# Mutating a minibinder against a type III secretion chaperone

The target is a CesD/SycD/LcrH family type III secretion system chaperone from Enterobacterales.

Target sequence: MIAPDDIGQLRAFFASGGALYMLNDTSREEMDTLWRYACQLLQQDDAAGARNLLQLLVYNDGWNSDFLLTLGVACQRMKAHEEALFYLAQAARILVVDPRPSWLMAQSAMAMARWDSVSELLTSTLTLAAEQPAYRELVATARKQLLRCQRQLSEGENG

Starting binder: MSLLKALIEILDPQIKILEQFLKQMEESNGSSDDEVVKILKKMVKSNEKLKIKLEKLFKKEKK

Here is the predicted structure of the unmutated complex.
Amino acid sequence: MIAPDDIGQLRAFFASGGALYMLNDTSREEMDTLWRYACQLLQQDDAAGARNLLQLLVYNDGWNSDFLLTLGVACQRMKAHEEALFYLAQAARILVVDPRPSWLMAQSAMAMARWDSVSELLTSTLTLAAEQPAYRELVATARKQLLRCQRQLSEGENG
Amino acid sequence: MSLLKALIEILDPQIKILEQFLKQMEESNGSSDDEVVKILKKMVKSNEKLKIKLEKLFKKEKK
């Protein structure tokens, strides 16, 4: 357990990238165990329980992309799309070459009918996924969604 | 607001969330995930200890 003796040590600790769980006697492995349990809660359709546990994990380590992505999904299942966008945007800052954060954000933006945001997010998704064969089906889906998005934007301009 | 007070204020809701989760797990089936319960109990204890240490540092800083 890291237990700094004064405020200067605490400031240096966080400035160097320290996370709250490191000040406790909680290991990375224990945090991962709780994360897997949160994933089980989602599989059991307990999105509210998963969200509570995932919020705790993110407070203890705000730089863990797995915690952030999973929390975004839990928020989406609760139809808390503004909250989902907040956590998924943070995940995107960590996973800079990964198309998953922008893809997930686009799903929430579509649910809120924010078609300008959907257009930007799906374009970013396609750019990030373009050279990754593992995302072939995601690319196909994102292209179809972008066409739908373009129709929505045209109808808004004519209305 | 000082860093010490901000950290103390973060720890209080975390302890409450952990305790609420422990109650829910103990009421639902009495230990389907003993490892998870052990970790949550450890986190409550560790957060309480950290809060006490930060409160002592906060009082010394004000002097």

All structures and outcomes here are computed predictions, and none has been confirmed by experiment.

1. What happens when the binder has alanine in place of Leu4, phenylalanine in place of Met43 and glutamate in place of Leu57? The variant comes out far behind the starting design, our baseline, in the prediction. Positions 4 and 57 lose their contacts with the target's Ile7 and Asp5, respectively. Phe43 keeps the target's Thr26 and Leu34 and adds Asn60. Lost packing may contribute, but the three mutations cannot be separated.

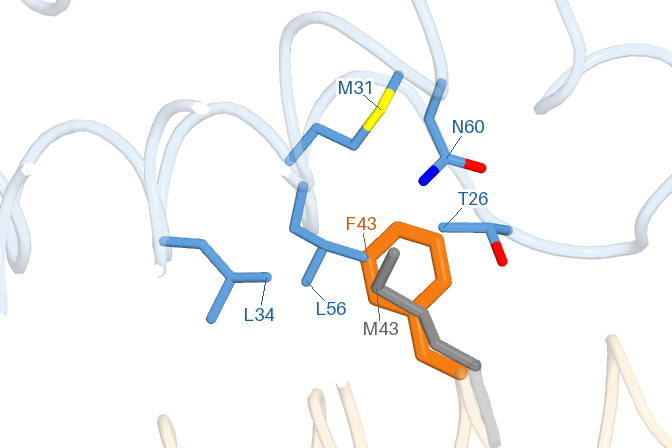
Phenylalanine in place of Met43 near the target's Thr26, Leu34 and Asn60, with the old side chain gray, the new one orange and target residues blue. Here and below, any dashes link polar atoms that lie close in one sampled model; the text follows the consensus of the predictions, so the two can differ.

2. How does the binder fare with phenylalanine in place of Leu18, glutamine in place of Glu35 and serine in place of Leu54? It underperforms badly in silico, and its placement on the target is too uncertain to interpret. In the baseline, these positions meet the target's Leu56, Thr33 and, faintly, Leu10. A ring at 18 might crowd the interface, but that is conjecture.

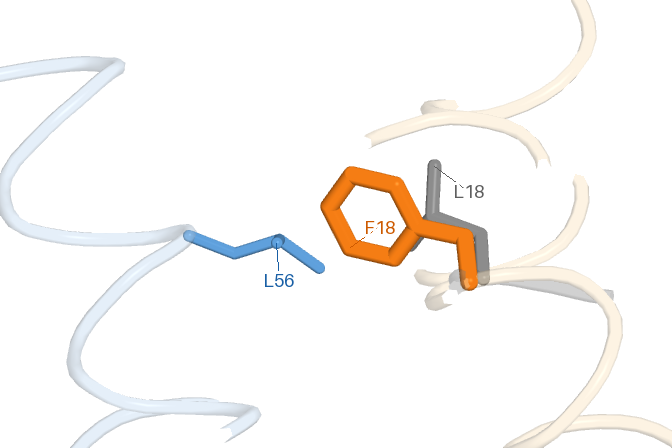
Phenylalanine in place of Leu18, with the target's Leu56.

3. What about methionine in place of Gln14, histidine in place of Phe21 and isoleucine in place of Met25? Together they are predicted to stabilize the complex, and this variant becomes the baseline. On the binder's first helix, Met14 trades a hydrogen bond to the target's Asn60 for packing against Leu20, Leu56 and Tyr59. His21 still lies against the target's Gly49 and Leu53, and its polar ring adds hydrogen bonds to Asn52 and the Gly49 backbone. Ile25 stays on the target's Tyr37. Broader packing and new hydrogen bonds could both help.

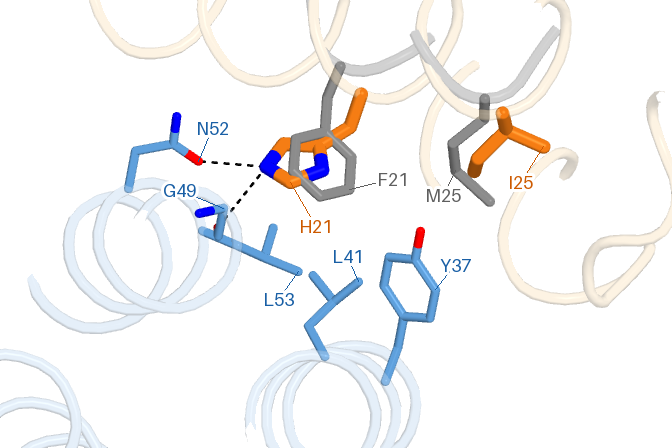
Histidine in place of Phe21 and isoleucine in place of Met25, with the target's Tyr37, Gly49, Asn52 and Leu53.

4. What follows from alanine in place of Leu18, phenylalanine in place of Leu40 and asparagine in place of Ser46? The variant comes out ahead in the prediction, so all three carry forward. From the second helix, Phe40 reaches beyond the target's Leu34 to Leu53 and Leu56, while Ala18 now only grazes Leu56. The small residue may make room for the ring on this hydrophobic patch. Asn46 preserves serine's hydrogen bond to the backbone of the target's Asn24.

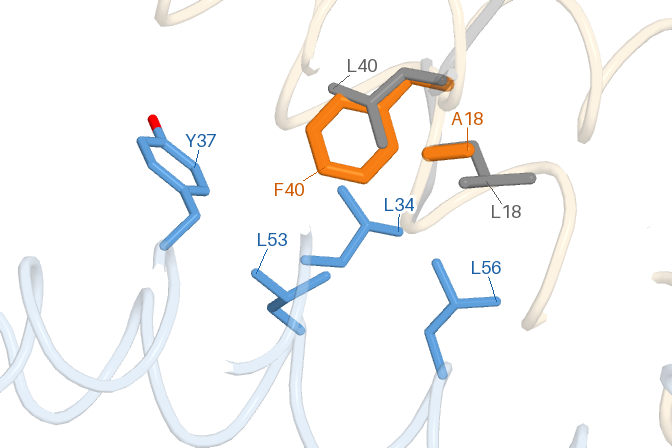
Phenylalanine in place of Leu40 and alanine in place of Leu18, with the target's Leu34, Tyr37, Leu53 and Leu56.

5. What is the effect of phenylalanine in place of Val36, tyrosine in place of Asn46 and tyrosine in place of Leu50? They are predicted to destabilize the complex severely, and no reliable binding arrangement emerges. In the baseline, Val36 meets the target's Leu34 and Tyr37, Asn46 its Asn24, and Leu50 its Leu23. Three added rings may be too bulky, though no dependable contacts exist to check this.

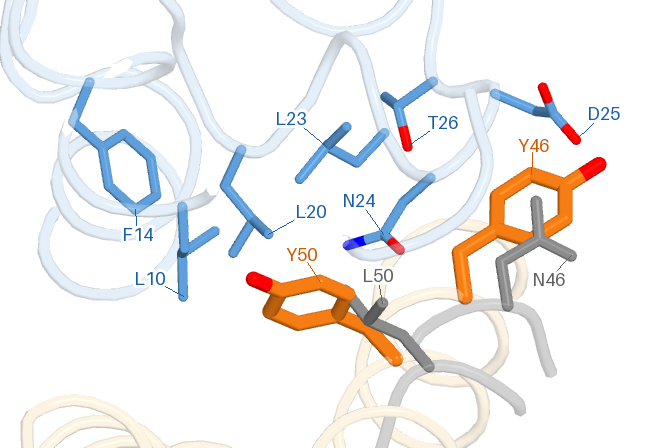
Tyrosine in place of both Leu50 and Asn46, with the target's Leu23, Asn24 and Asp25.

6. How do valine in place of Ile10, isoleucine in place of Glu35 and alanine in place of Leu57 compare? The prediction is about level, and the baseline stays. Positions 10 and 35 keep the target's Tyr59 and Thr33. Position 57 swaps faint contact with the target's Pro4 and Asp5 for packing on Ile2. Some contacts vanish elsewhere, including the salt bridge from binder Glu61 to target Arg11, without evident net cost.

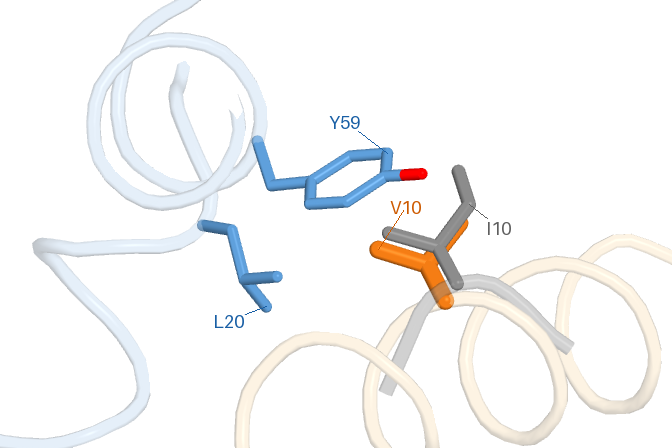
Valine in place of Ile10, with the target's Leu20 and Tyr59.

7. What comes of aspartate in place of Gly30, leucine in place of Asp33 and tyrosine in place of Leu54? This variant outperforms the baseline in silico and replaces it. Leu33, in the binder's loop, packs against the target's Tyr37, where aspartate had no stable contact. Tyr54 rests on the target's Leu10, which leucine scarcely reached. Position 30 remains without a steady partner, so extra hydrophobic coverage at 33 and 54 is the likelier explanation.

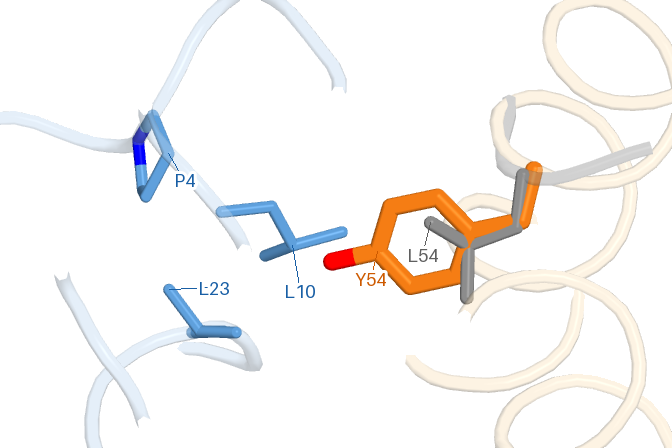
Tyrosine in place of Leu54, with the target's Pro4, Leu10 and Leu23.

8. What happens with glutamine in place of Asp12, arginine in place of His21 and methionine in place of Phe40? Predicted stability hardly changes, and the baseline stands. Arg21 leaves the target's Gly49 and Leu53 for Tyr37, Leu41 and a salt bridge with Asp46. Met40 retains only the target's Leu34, and position 12 stays out of contact. Arginine's new interactions may offset the lost packing.

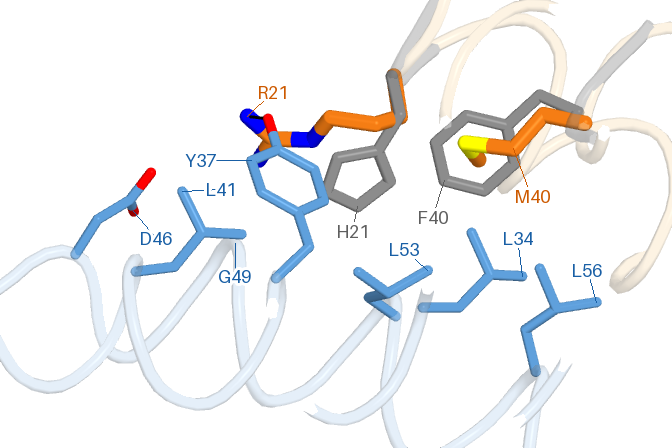
Arginine in place of His21 and methionine in place of Phe40, with the target's Leu34, Tyr37, Asp46 and Leu53.

9. And histidine in place of Gln20, tyrosine in place of Ile25 and histidine in place of Leu50? The variant comes out behind in the prediction. Position 20 still just brushes the target's Asn52, while Tyr25 loses Tyr37. His50 gives up packing on the target's Leu23 for hydrogen bonds to that residue's backbone and to Asn24. These bonds may be a poor exchange for hydrophobic contact, and binder His21 also loses its bond to target Gly49.

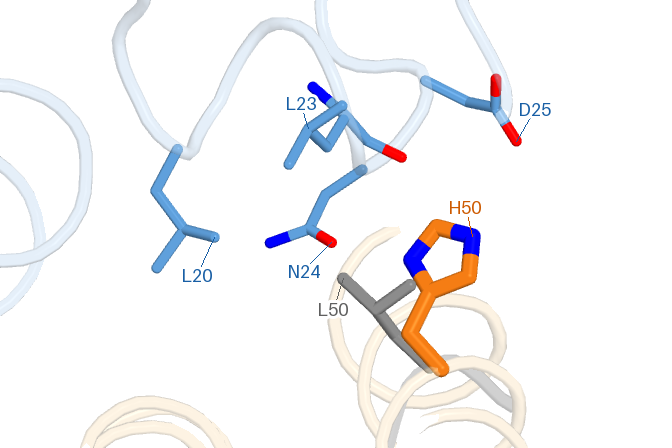
Histidine in place of Leu50, with the target's Leu23 and Asn24.

10. How does the complex respond to glutamine in place of Lys42, tyrosine in place of Leu50 and arginine in place of Glu61? They are predicted to destabilize it. Neutral Gln42 loses the salt bridges to the target's Asp25 and Glu30, and the charge reversal at 61 removes the pairing with its Arg11. Tyr50 keeps the target's Leu23 and gains hydrogen bonds to that residue's backbone and Asp25, apparently without making up the difference.

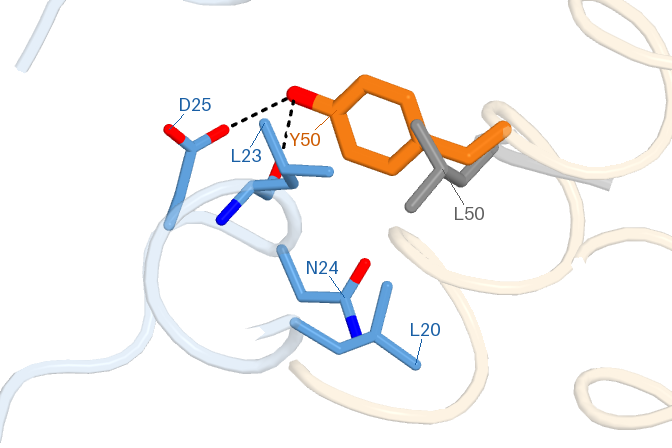
Tyrosine in place of Leu50, with the target's Leu23, Asn24 and Asp25.

11. What about lysine in place of Ile17, glutamine in place of Lys42 and glutamine in place of Tyr54? The variant underperforms by a wide margin in silico. Lys17 loses the target's Leu56 and brings a positive charge near its Arg51, where repulsion is plausible. Gln42 again forfeits the salt bridges. Gln54 leaves the target's Leu10 and hydrogen-bonds to Tyr59, which suggests that the binder has shifted.

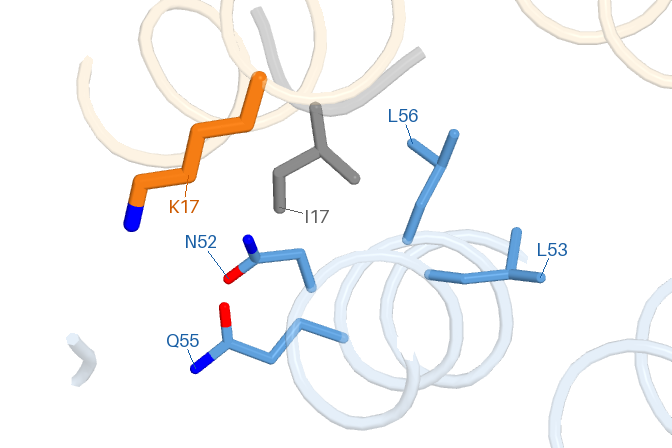
Lysine in place of Ile17, with the target's Asn52, Gln55 and Leu56.

12. What do leucine in place of Gln24, arginine in place of Glu35 and valine in place of Ile39 do? They leave the prediction much the same, so the baseline is kept. Position 24 has no steady contact either way. Arg35 lies on the target's Thr33 as glutamate did, suggesting that charge matters little there. The shorter Val39 loses Thr33 but keeps the target's Glu30 and Leu34.

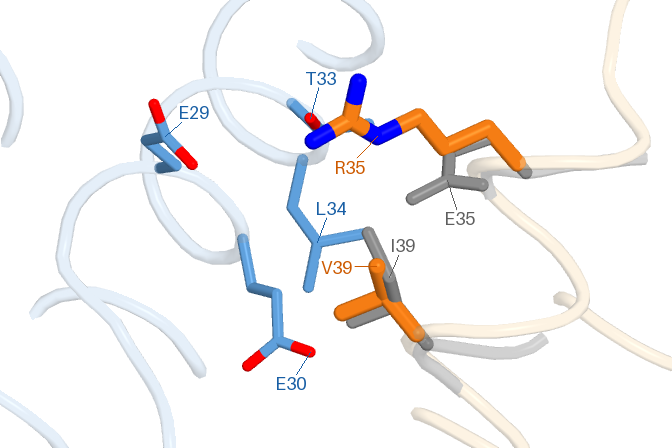
Valine in place of Ile39 and arginine in place of Glu35, with the target's Glu30, Thr33 and Leu34.

13. What results from alanine in place of Leu7, glycine in place of Pro13 and phenylalanine in place of Ile39? The variant falls far behind in the prediction. Ala7 loses the target's Leu10, though it keeps Phe14 and gains Phe13. Gly13 loses the target's Tyr59, and Phe39 retains only Leu34. Binder Leu3 and Leu4 both leave the target's Ile7, so the first helix may be seated less well.

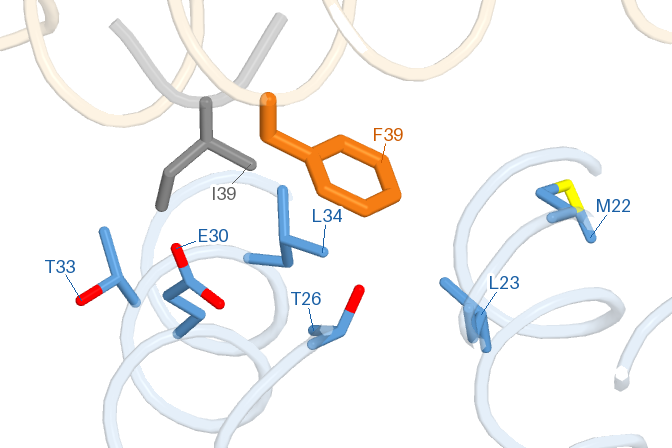
Phenylalanine in place of Ile39, with the target's Glu30, Thr33 and Leu34.

14. How does the binder do with serine in place of Leu11, alanine in place of Pro13 and isoleucine in place of Met14? It roughly ties in silico, leaving the baseline unchanged. Ser11 gives up only a marginal contact with the target's Leu20. Ala13 keeps the target's Tyr59, unlike glycine, so a small side chain seems sufficient. Ile14 loses the target's Leu20 but still covers Leu56 and Tyr59.

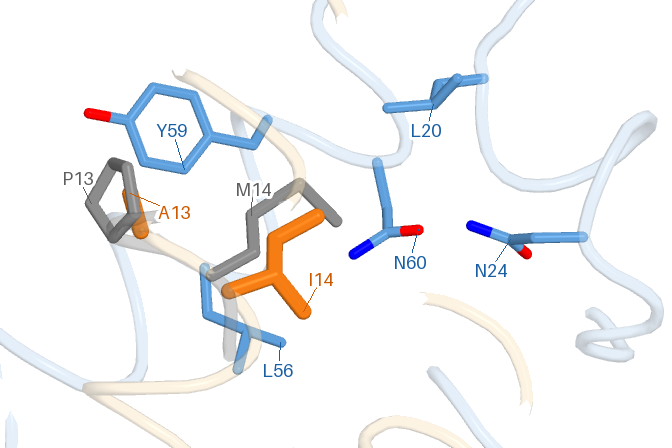
Isoleucine in place of Met14 and alanine in place of Pro13, with the target's Leu20, Leu56 and Tyr59.

15. What happens with isoleucine in place of Lys5, lysine in place of Gln24 and methionine in place of Phe40? No clear gain or loss is predicted, and none is adopted. Position 5 has no lasting target contact, while Lys24 gains a salt bridge to the target's Asp46. Met40 covers the target's Leu34, Tyr37 and Leu53 but misses Leu56. As in variant 8, methionine is tolerated alongside a new salt bridge, so compensation remains possible.

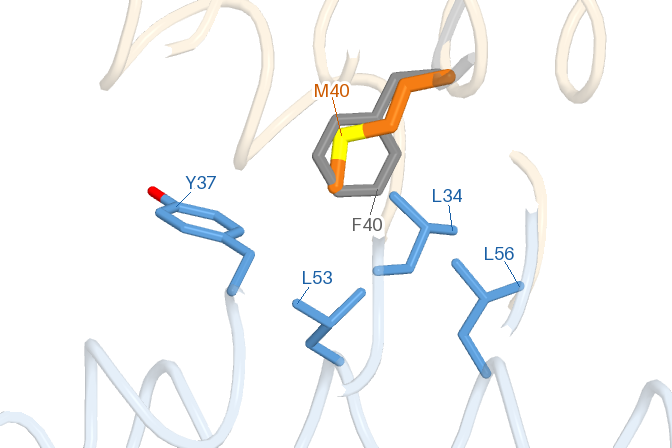
Methionine in place of Phe40, with the target's Leu34, Tyr37, Leu53 and Leu56.

16. What is the effect of glutamine in place of Asp12, glutamate in place of Met14 and leucine in place of Lys62? The variant comes out about even in the prediction, and the baseline holds. Positions 12 and 62 have no steady partners. Glu14 loses the target's Leu20, but still packs on Leu56 and Tyr59 and hydrogen-bonds to Asn60. Position 14 therefore need not be strictly hydrophobic.

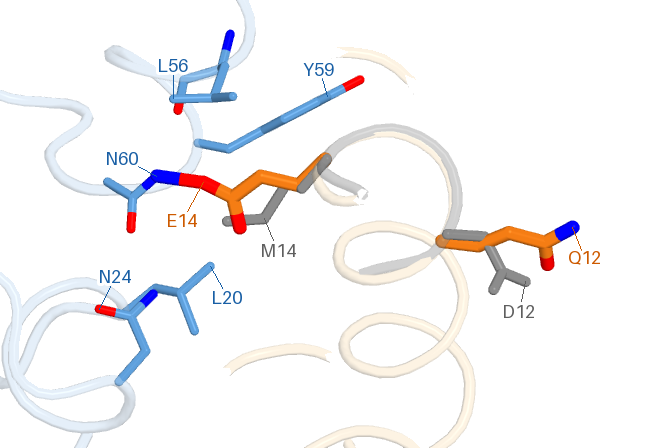
Glutamate in place of Met14 and glutamine in place of Asp12, with the target's Leu56, Tyr59 and Asn60.

Variant 7, which includes the mutations of variants 3 and 4, is the best overall. It comes out far ahead of the starting design in the prediction, with a confidently modelled interface.

Final binder: MSLLKALIEILDPMIKIAEQHLKQIEESNDSSLDEVVKIFKKMVKNNEKLKIKYEKLFKKEKK

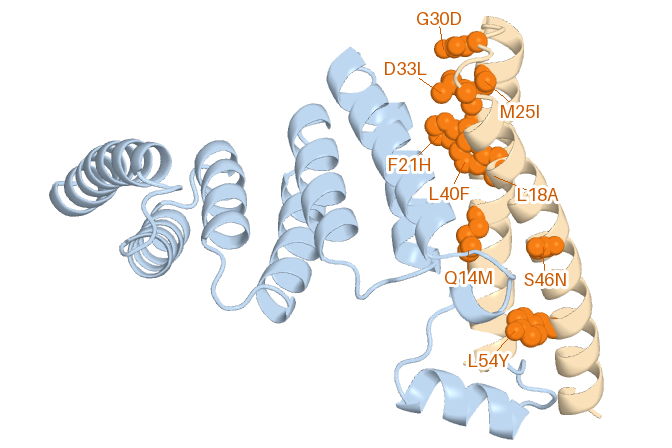
The whole final complex, with the target pale blue, the binder pale orange and side chains that differ from the start as orange spheres.

What does this target want from a binder? Because mutations came in threes, each preference is an inference, but the predictions favor broad hydrophobic coverage. Binder Leu3, Leu4, Leu7 and Tyr54 cover the target patch formed by Ile7, Leu10 and Phe14. Binder Ile17, Ile25, Leu33, isoleucine or valine at 39, and phenylalanine or methionine at 40 cover the surface around the target's Leu34, Tyr37, Leu53 and Leu56. Binder position 14 accepts several side chains that reach the target's Leu56 and Tyr59, while small alanine suits 18 and leucine suits 50.

The predictions also favor well-placed polar groups: binder Lys42 beside the target's Asp25 and Glu30, Asn46 and Asn47 beside its Asn24, and histidine or arginine at 21. They argue against neutralizing Lys42, putting positive charge at 17, shrinking Leu7, placing glycine at 13 or a smaller polar residue at 54, and introducing rings at 18, 25, 36, 39, 46 or 50.